Substitutions in a Minibinder Against a DinB-like Protein

The target is a DinB-like domain-containing protein from Bacillaceae.

Target sequence: MDQRTILLRQMAANHNEPNWFVPIERALDELTPEQANEKNGISNSIWEIVNHLIFWNERYLSRFKGNPTSKKIESNDVTFHSENNQDWEKAKTQLYRVLTEWVSAVKDAEDDVFERSAHEDRHDPWYSVLANINIHNAYHIGQIVEIRKNNGNWNPKNGVH

Starting binder sequence: SRREAIQKVQKAAENAIFKYFEGDDDDGGEGDDELIAAMEELAAQIEELLEDESNGALIALLAILRNALENLRSSQ

A model of the two together, with the target as the first chain:
């Protein structure tokens, strides 16, 4: 199995194909805007985590397609607060769209892209960066499921056994 | 508590990962050395927490930190 196929299987597992862990579509299933916006102590809300996922996936998808941004981001914390994210259903749609676009971009990429550096100033091959993006998505999906369990709104039928 | 230790490590690891992807890279490598040291420290803390009890989120963070460390060290 080559790097592309492995990465695509990870992307599908994160998005909408249940595997060893819960994909984002199941993690967000039946979640209301009020539940998504709920905060408990110092933890981010699920809505803030979704904003963070949209930010990172869009930023690196653009870079993968040859359109890197030069816009500096001052801290990780600002990525959790999107001012354009006024509607929970639109936030979910935006996240699912970028994950679908990732699959298309990786399918369409030439084979040698995965060995090229994602950054000009260091050796950071795309196969490794994409693996990290996939693991980072899975990490936050697991975080979302844990928040729902702690808040009493997790449906166990959406879990994996 | 263990829960508080996990939350602190998670926040610190997320900040280190942010610096890896988005930090200013051009201090002639000195910024990378500090980031490498911070990531090594965080990985060690996660490994200690995992010795007591398995945790899927910590395992995922450890994998990200190890991948980033490999790439940063290869760039030097």
């Amino acid at each position: 199995m080559d790097q592309r196929t492995i990465l695509l299987r990870q992307m599908a597992a994160n998005h909408n194909e249940p595997n060893w862990f819960v994909p984002i579509e199941r993690a967000l299933d039946e979640l209301t805007p009020e539940q998504a916006n709920e905060k408990n102590g110092i933890s981010n809300s699920i809505w803030e985590i979704v904003n963070h996922l949209i930010f990172w996936n869009e930023r690196y998808l653009s870079r993968f397609k040859g359109n890197p941004t030069s816009k500096k981001i001052e801290s990780n914390d600002v990525t959790f607060h999107s001012e354009n994210n006024q509607d929970w259903e639109k936030a979910k749609t935006q996240l699912y769209r970028v994950l679908t676009e990732w699959v298309s971009a990786v399918k369409d990429a030439e084979d040698d892209v995965f060995e090229r550096s994602a950054h000009e100033d260091r050796h950071d091959p795309w196969y490794s960066v994409l693996a990290n993006i996939n693991i980072h998505n899975a990490y936050h999906i697991g975080q979302i499921v844990e928040i729902r369990k702690n808040n009493g709104n997790w449906n166990p039928k959406n879990g994996v056994h | 508590s263990r829960r508080e230790a996990i939350q602190k490590v998670q926040k610190a690891a997320e900040n280190a990962i942010f610096k890896y992807f988005e930090g200013d890279d051009d201090d002639g490598g000195e910024g990378d050395d500090e980031l490498i040291a911070a990531m090594e420290e965080l990985a060690a803390q996660i490994e200690e927490l995992l010795e007591d009890e398995s945790n899927g989120a910590l395992i995922a963070l450890l994998a990200i930190l190890r991948n980033a460390l490999e790439n940063l060290r290869s760039s030097q």

All structures and outcomes described here are computed predictions, and none has been tested by experiment.

The first round makes Gly23Pro, in the loop after the binder's first helix. With this substitution, binding is expected to increase greatly relative to the starting design. The glycine has no steady contact with the target, whereas the proline rests against target His119 and Arg122. Target Arg122 also gains a salt bridge with binder Asp32, although binder Tyr20 and Asn71 lose hydrogen bonds to target Asp124. Proline probably helps by stiffening the loop and supplying a nonpolar surface. This variant becomes the running best.

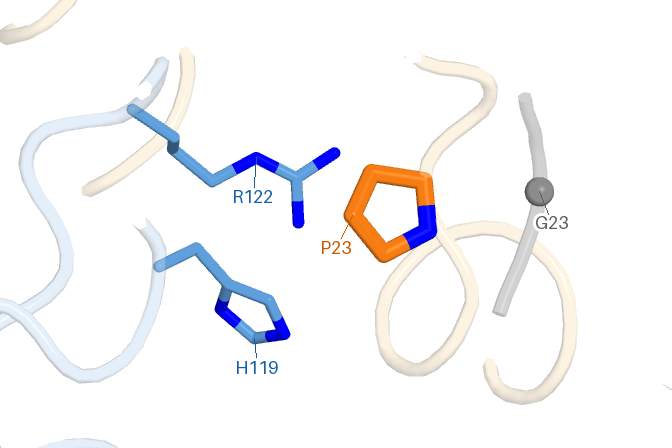
Gly23Pro beside target His119 and Arg122, with the old side chain in gray, the new one in orange and target residues in blue. These views use one predicted model apiece and draw its polar contacts as dashes; a bond that most other predictions lack is treated as absent in the text.

The second round combines Leu61Val and Asn71Ser in the third helix. Relative to the running best, the pair is predicted to make a far poorer binder. Valine still touches target Tyr139, as leucine does, while serine trades the asparagine's hydrogen bond to target Ser128 for one to Asp124. Both side chains are smaller and may fill the interface less well, but their effects cannot be separated. Neither is kept.

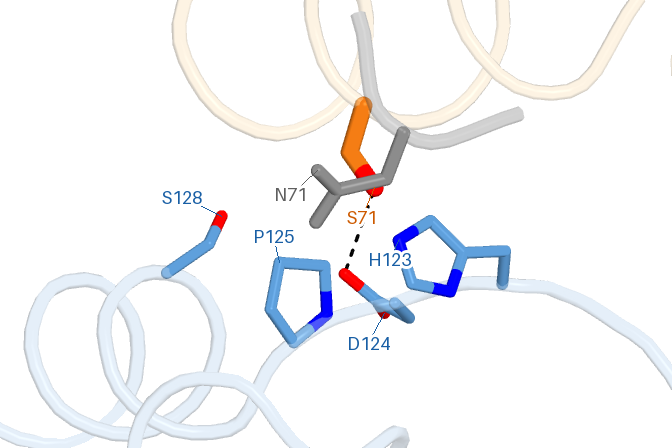
Asn71Ser with target His123, Asp124, Pro125 and Ser128.

The third round introduces Phe18Leu and Tyr20Gly in the first helix. In the prediction, this variant seems to bind much less strongly than the running best. It has no reliably placed complex, so only the original contacts can be described. Binder Phe18 lies against target Trp56, Ile73, Ser75 and Asn76, and binder Tyr20 against target Arg122. Removing both rings plausibly costs buried surface, and glycine may also loosen the helix. The pair is discarded.

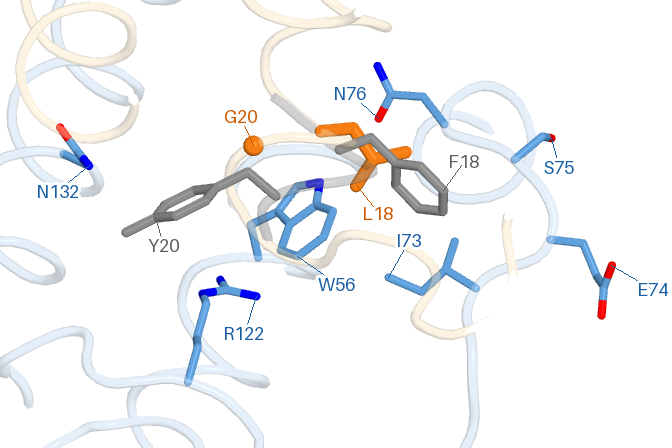
Phe18Leu and Tyr20Gly with target Trp56, Ile73, Asn76 and Arg122 among the surrounding residues.

The fourth round pairs Glu14Asp in the first helix with Ile64Leu in the third. Once these are included, binding is expected to rise greatly over the running best. The glutamate touches and hydrogen-bonds to target Tyr139; the shorter aspartate instead has a backbone hydrogen bond with target Asn76, and binder Gln10 now leans on Tyr139. Leucine retains the isoleucine's contacts with target Ile135 and His136 and also reaches Asn132. A closer fit of the helices may explain the gain, though neither substitution can be credited alone. Both are carried forward.

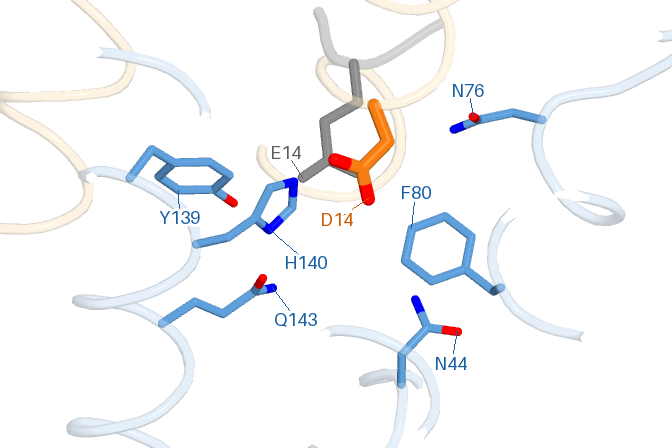
Glu14Asp with target Asn44, Asn76, Phe80, Tyr139, His140 and Gln143.

The fifth round makes Tyr20Phe and, near the end of the third helix, Ser75Asn. The pair is predicted to give a better binder than the running best. Phenylalanine stays against target Asn132 but gives up the tyrosine's contacts with Arg122 and its hydrogen bonds to Asp124 and Asn132. At binder position 75, serine only grazes target Arg122 and His123, whereas asparagine sits against His123 and hydrogen-bonds to its backbone and to Asp124. The longer amide seems well suited to reaching this polar target loop. Both substitutions are kept.

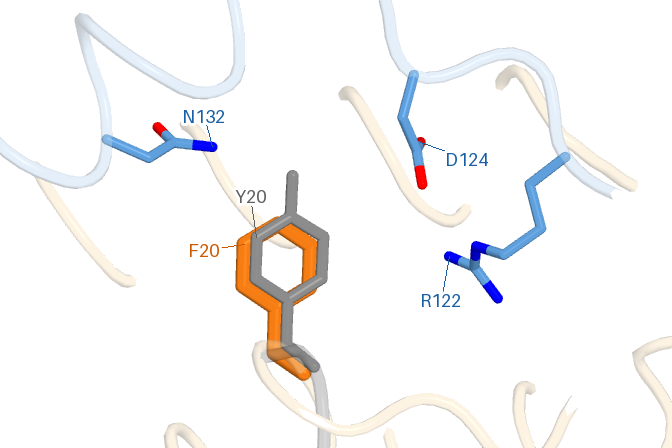
Tyr20Phe with target Arg122, Asp124 and Asn132.

The sixth round combines Leu61Val with Asn67Phe, both in the third helix. The modelled variant appears to bind far more weakly than the running best. Valine again keeps contact with target Tyr139. Phenylalanine spreads over target Ser128, Ala131 and Asn132, where asparagine only brushes Asn132 and Ile135, but binder Asn75 loses its hydrogen bond to target Asp124. The ring may crowd this partly polar surface. However, Leu61Val is shared with the second round and could underlie both losses. The running best is unchanged.

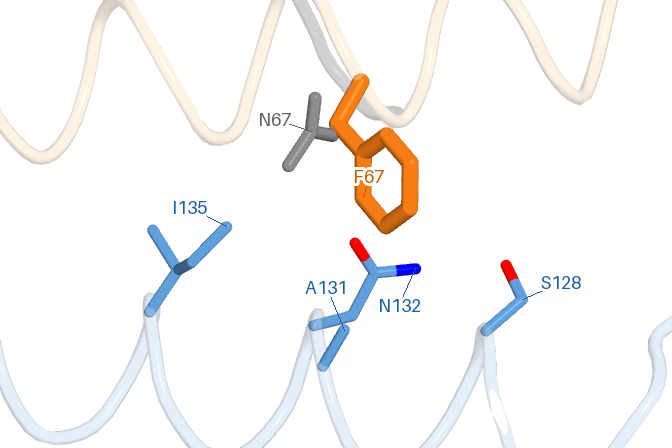
Asn67Phe with target Ser128, Ala131, Asn132 and Ile135.

The seventh round places Gly56Pro and Asn71Thr in the third helix. With both present, binding is expected to increase relative to the running best. Neither glycine nor proline has a steady target contact, so any effect there is probably on the helix, whose first turn can accommodate proline. Threonine gives up the hydrogen bond to target Ser128 and nestles against Asp124, suggesting that this bond is dispensable. Binder Phe20 returns to target Arg122, and binder Asn67 hydrogen-bonds to target Asn132. The credit cannot be divided, and both substitutions join the running best.

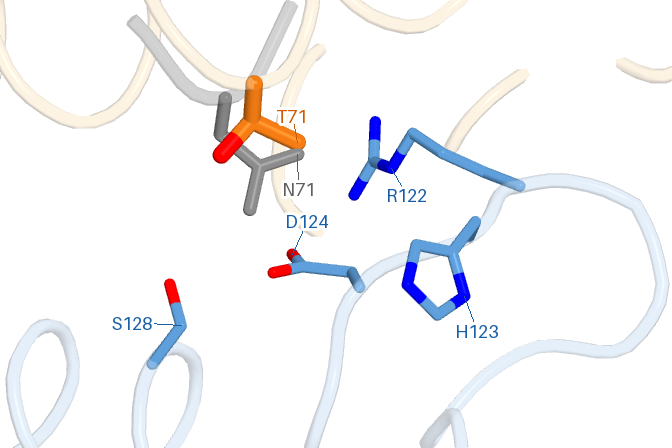
Asn71Thr with target Arg122, His123, Asp124 and Ser128.

The eighth round alters the binder's loop with Pro23His and Asp24Pro. Relative to the running best, these give a roughly equivalent binder in the prediction. Histidine takes over the proline's contact with target Arg122, and the new proline just reaches target Asp121, where the aspartate has no steady partner. The loop may tolerate the exchange because it keeps both a ring against Arg122 and a stiffening proline. The pair is not adopted.

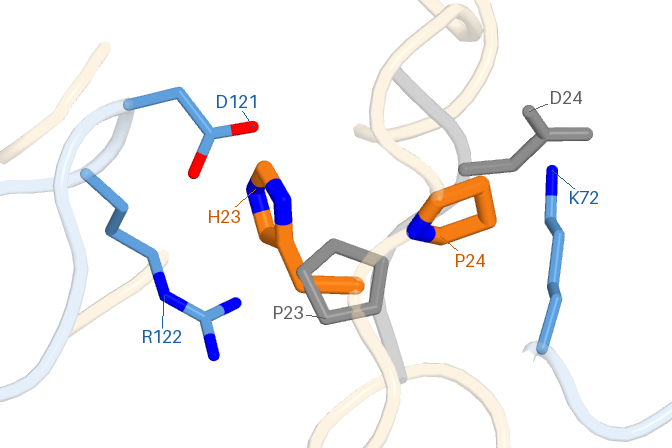
Pro23His and Asp24Pro with target Lys72, Asp121 and Arg122.

The ninth round makes Phe18His in the first helix and Leu72Asp in the third. This variant is predicted to bind much less strongly than the running best. Histidine keeps contact with target Trp56 and Asn76 and hydrogen-bonds to His52 and His136, but leaves Ile73 and Ser75. Binder Phe21 also comes away from target Trp56. Aspartate loses the leucine's faint contact with target Arg122. The new hydrogen bonds may be poor compensation for nonpolar packing, though the aspartate could also contribute. Both are dropped.

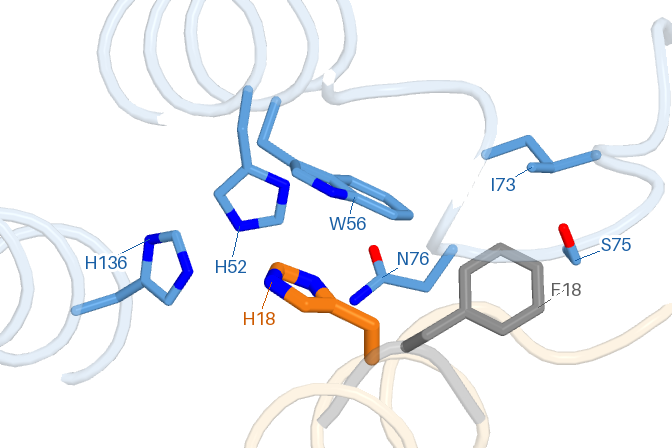
Phe18His with target His52, Trp56, Ile73, Ser75, Asn76 and His136.

The tenth round makes Phe20Pro alone. With this substitution, binding is expected to fall far below that of the running best. The backbone hydrogen bond with target Arg122 survives, but the ring's contact with that residue disappears, and binder Phe18 slips off target Ser75. Proline also lacks the amide hydrogen needed within a helix, so it probably distorts the end of the first helix as well as removing surface. Phe20 is retained.

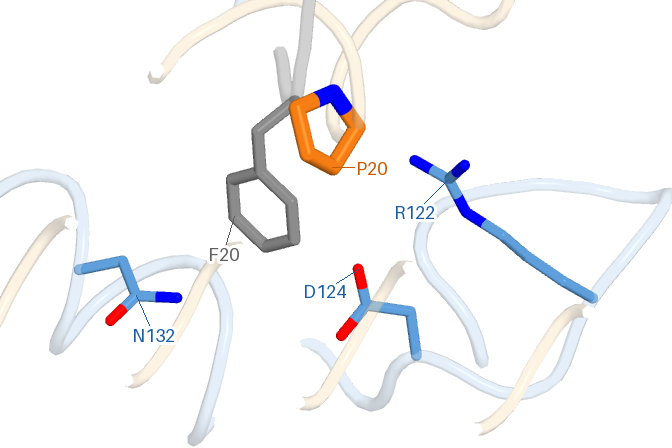
Phe20Pro with target Arg122, Asp124 and Asn132.

The eleventh round pairs Ala57Ile with Asn75His at opposite ends of the third helix. Together they make a far poorer predicted binder than the running best. Isoleucine adds target Glu146 to the alanine's contacts with Tyr139 and Gly142, but binder Gln10 no longer rests on target Tyr139 and Gln143. Histidine preserves the hydrogen bond to the backbone of target His123 while no longer packing against that residue. Extra bulk at binder position 57 may push the neighbouring helix away, although either change could be responsible. Neither is kept.

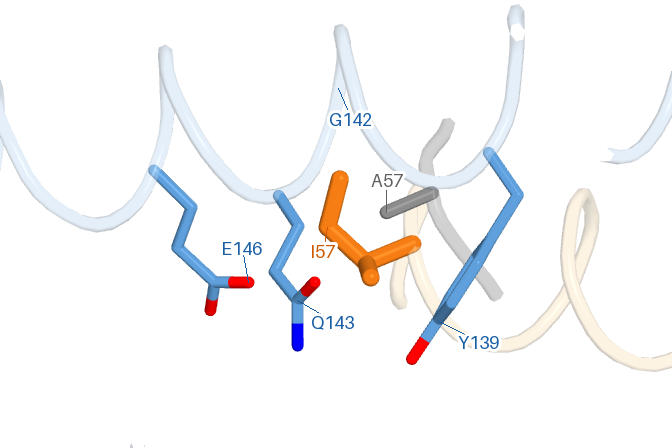
Ala57Ile with target Tyr139, Gly142, Gln143 and Glu146.

The twelfth round makes Lys11Val in the first helix. The variant seems, by prediction, to bind about as strongly as the running best. Valine settles against target Ile42, which the lysine only skims, while binder Gln10 loses a hydrogen bond to target Glu146. The added nonpolar contact apparently brings little net benefit, and Lys11 stays.

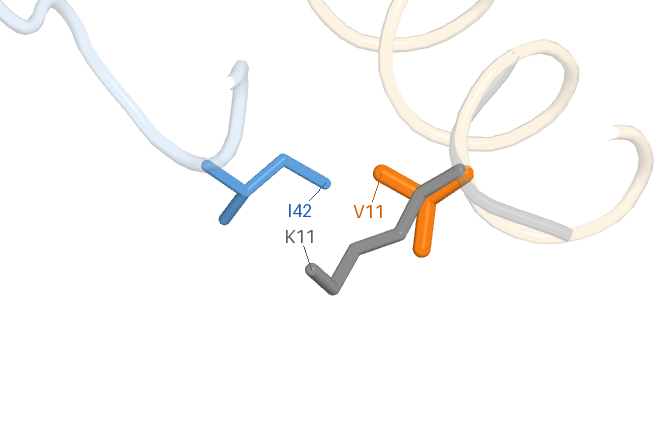
Lys11Val beside target Ile42.

The thirteenth round reverses the charge at the same position with Lys11Glu. Binding is expected to stay level with the running best. Glutamate makes no steady target contact, and binder Gln7 and Gln10 lose hydrogen bonds to target Asn40 and Glu146, respectively. Since positive, negative and nonpolar side chains fare alike, this position probably contributes little. The substitution is not carried forward.

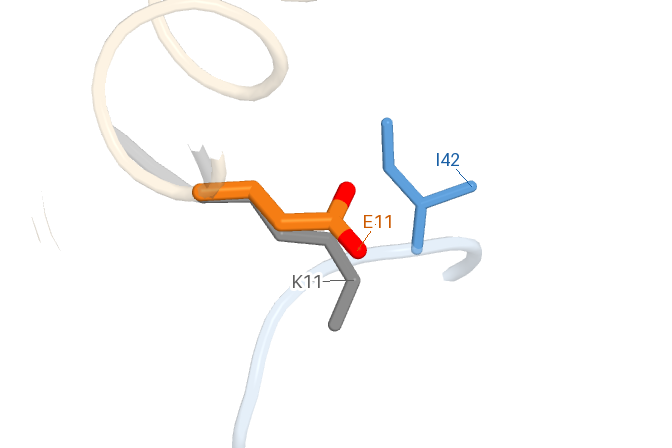
Lys11Glu beside target Ile42.

The fourteenth round combines Asp14Tyr and Ala57Gln. Relative to the running best, the pair is predicted to make a much poorer binder. The model finds no dependable placement for it, leaving the new contacts unknown. In the running best, binder Asp14 lies against target Phe80, and binder Ala57 against target Tyr139 and Gly142. Both replacements are larger, so crowding at either site is a plausible cause. Both are discarded.

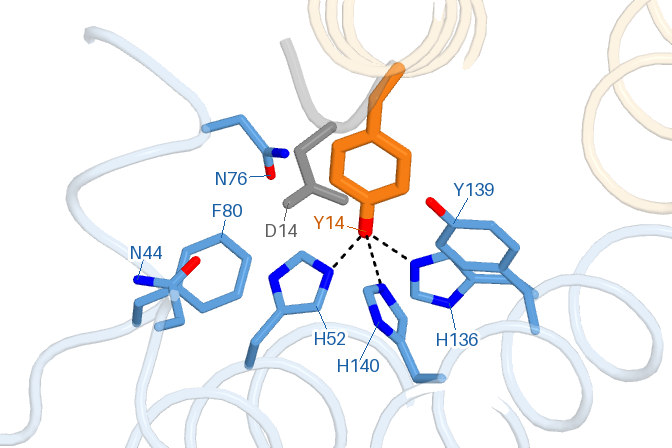
Asp14Tyr with target Asn76, Phe80, His136 and Tyr139 among the surrounding residues.

The fifteenth round makes Ala60His and Asn75Gln in the third helix. The modelled variant appears to bind about as well as the running best. Histidine keeps the alanine's contact with target Tyr139 and extends to the target's Phe21 and Ala138. Glutamine reproduces the asparagine's contacts with target Arg122 and His123, including the hydrogen bond to the His123 backbone. There seems to be room for both larger side chains, but no advantage, and the running best stands.

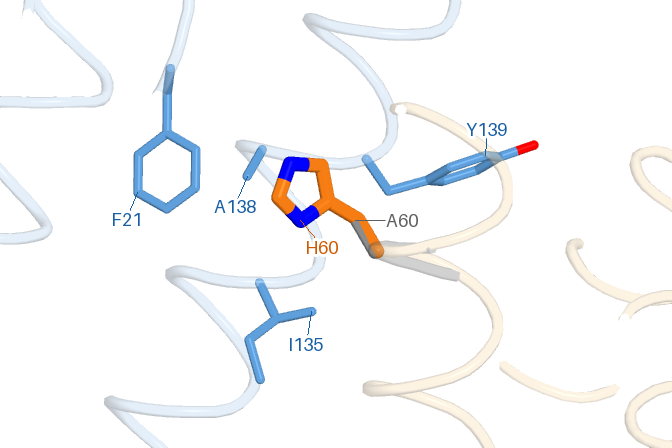
Ala60His with the target's Phe21, Ile135, Ala138 and Tyr139.

The sixteenth round restores the original residue with Phe20Tyr. Binding is expected to remain about the same as for the running best. Tyrosine keeps the contacts with target Arg122 and adds hydrogen bonds to Asp124 and Asn132, which may merely replace bonds to water. The ring thus seems to matter more than the hydroxyl. This also suggests that Ser75Asn supplies the gain in the fifth round, although the background has since changed. Phe20 stays.

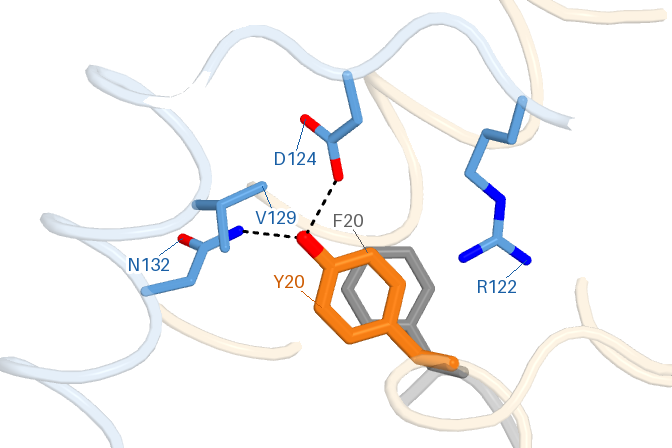
Phe20Tyr with target Arg122, Asp124, Val129 and Asn132.

The best design overall is that of the seventh round, carrying Glu14Asp, Tyr20Phe, Gly23Pro, Gly56Pro, Ile64Leu, Asn71Thr and Ser75Asn. It has a confidently modelled interface and is predicted to bind far better than the starting design.

Final binder sequence: SRREAIQKVQKAADNAIFKFFEPDDDDGGEGDDELIAAMEELAAQIEELLEDESNPALIALLALLRNALETLRSNQ

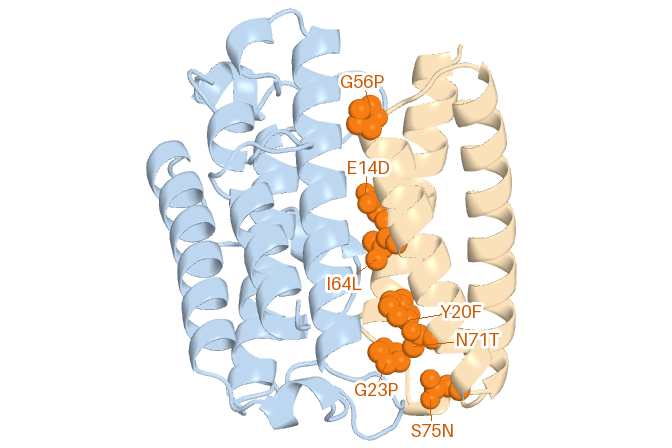
The final complex, with the target in pale blue, the binder in pale orange and side chains that differ from the start as orange spheres.

For this target, the predictions favor aromatic side chains at the end of the binder's first helix: Phe18 and Phe21 against target Trp56, and phenylalanine or tyrosine at position 20 against target Arg122. In the adjoining loop, binder Glu22 forms a salt bridge with target Arg59, and Pro23 gives the clearest gain from a single substitution. Along the third helix, the favored design sets Ala57 and Leu61 on target Tyr139, Leu64 on target Asn132 and His136, Thr71 on target Asp124, and an amide side chain at position 75 on target His123. Compact Asp14 and helix-starting Pro56 complete it, while binder positions 11 and 60 appear permissive.

The predictions disfavor proline at binder position 20. Less certainly, because these changes come only in pairs, they argue against replacing Phe18, removing the ring at position 20 with glycine, shortening Leu61, or placing bulky residues at positions 14, 57 and 67. Throughout, they seem to reward close fit and a well-supported backbone more consistently than additional hydrogen bonds.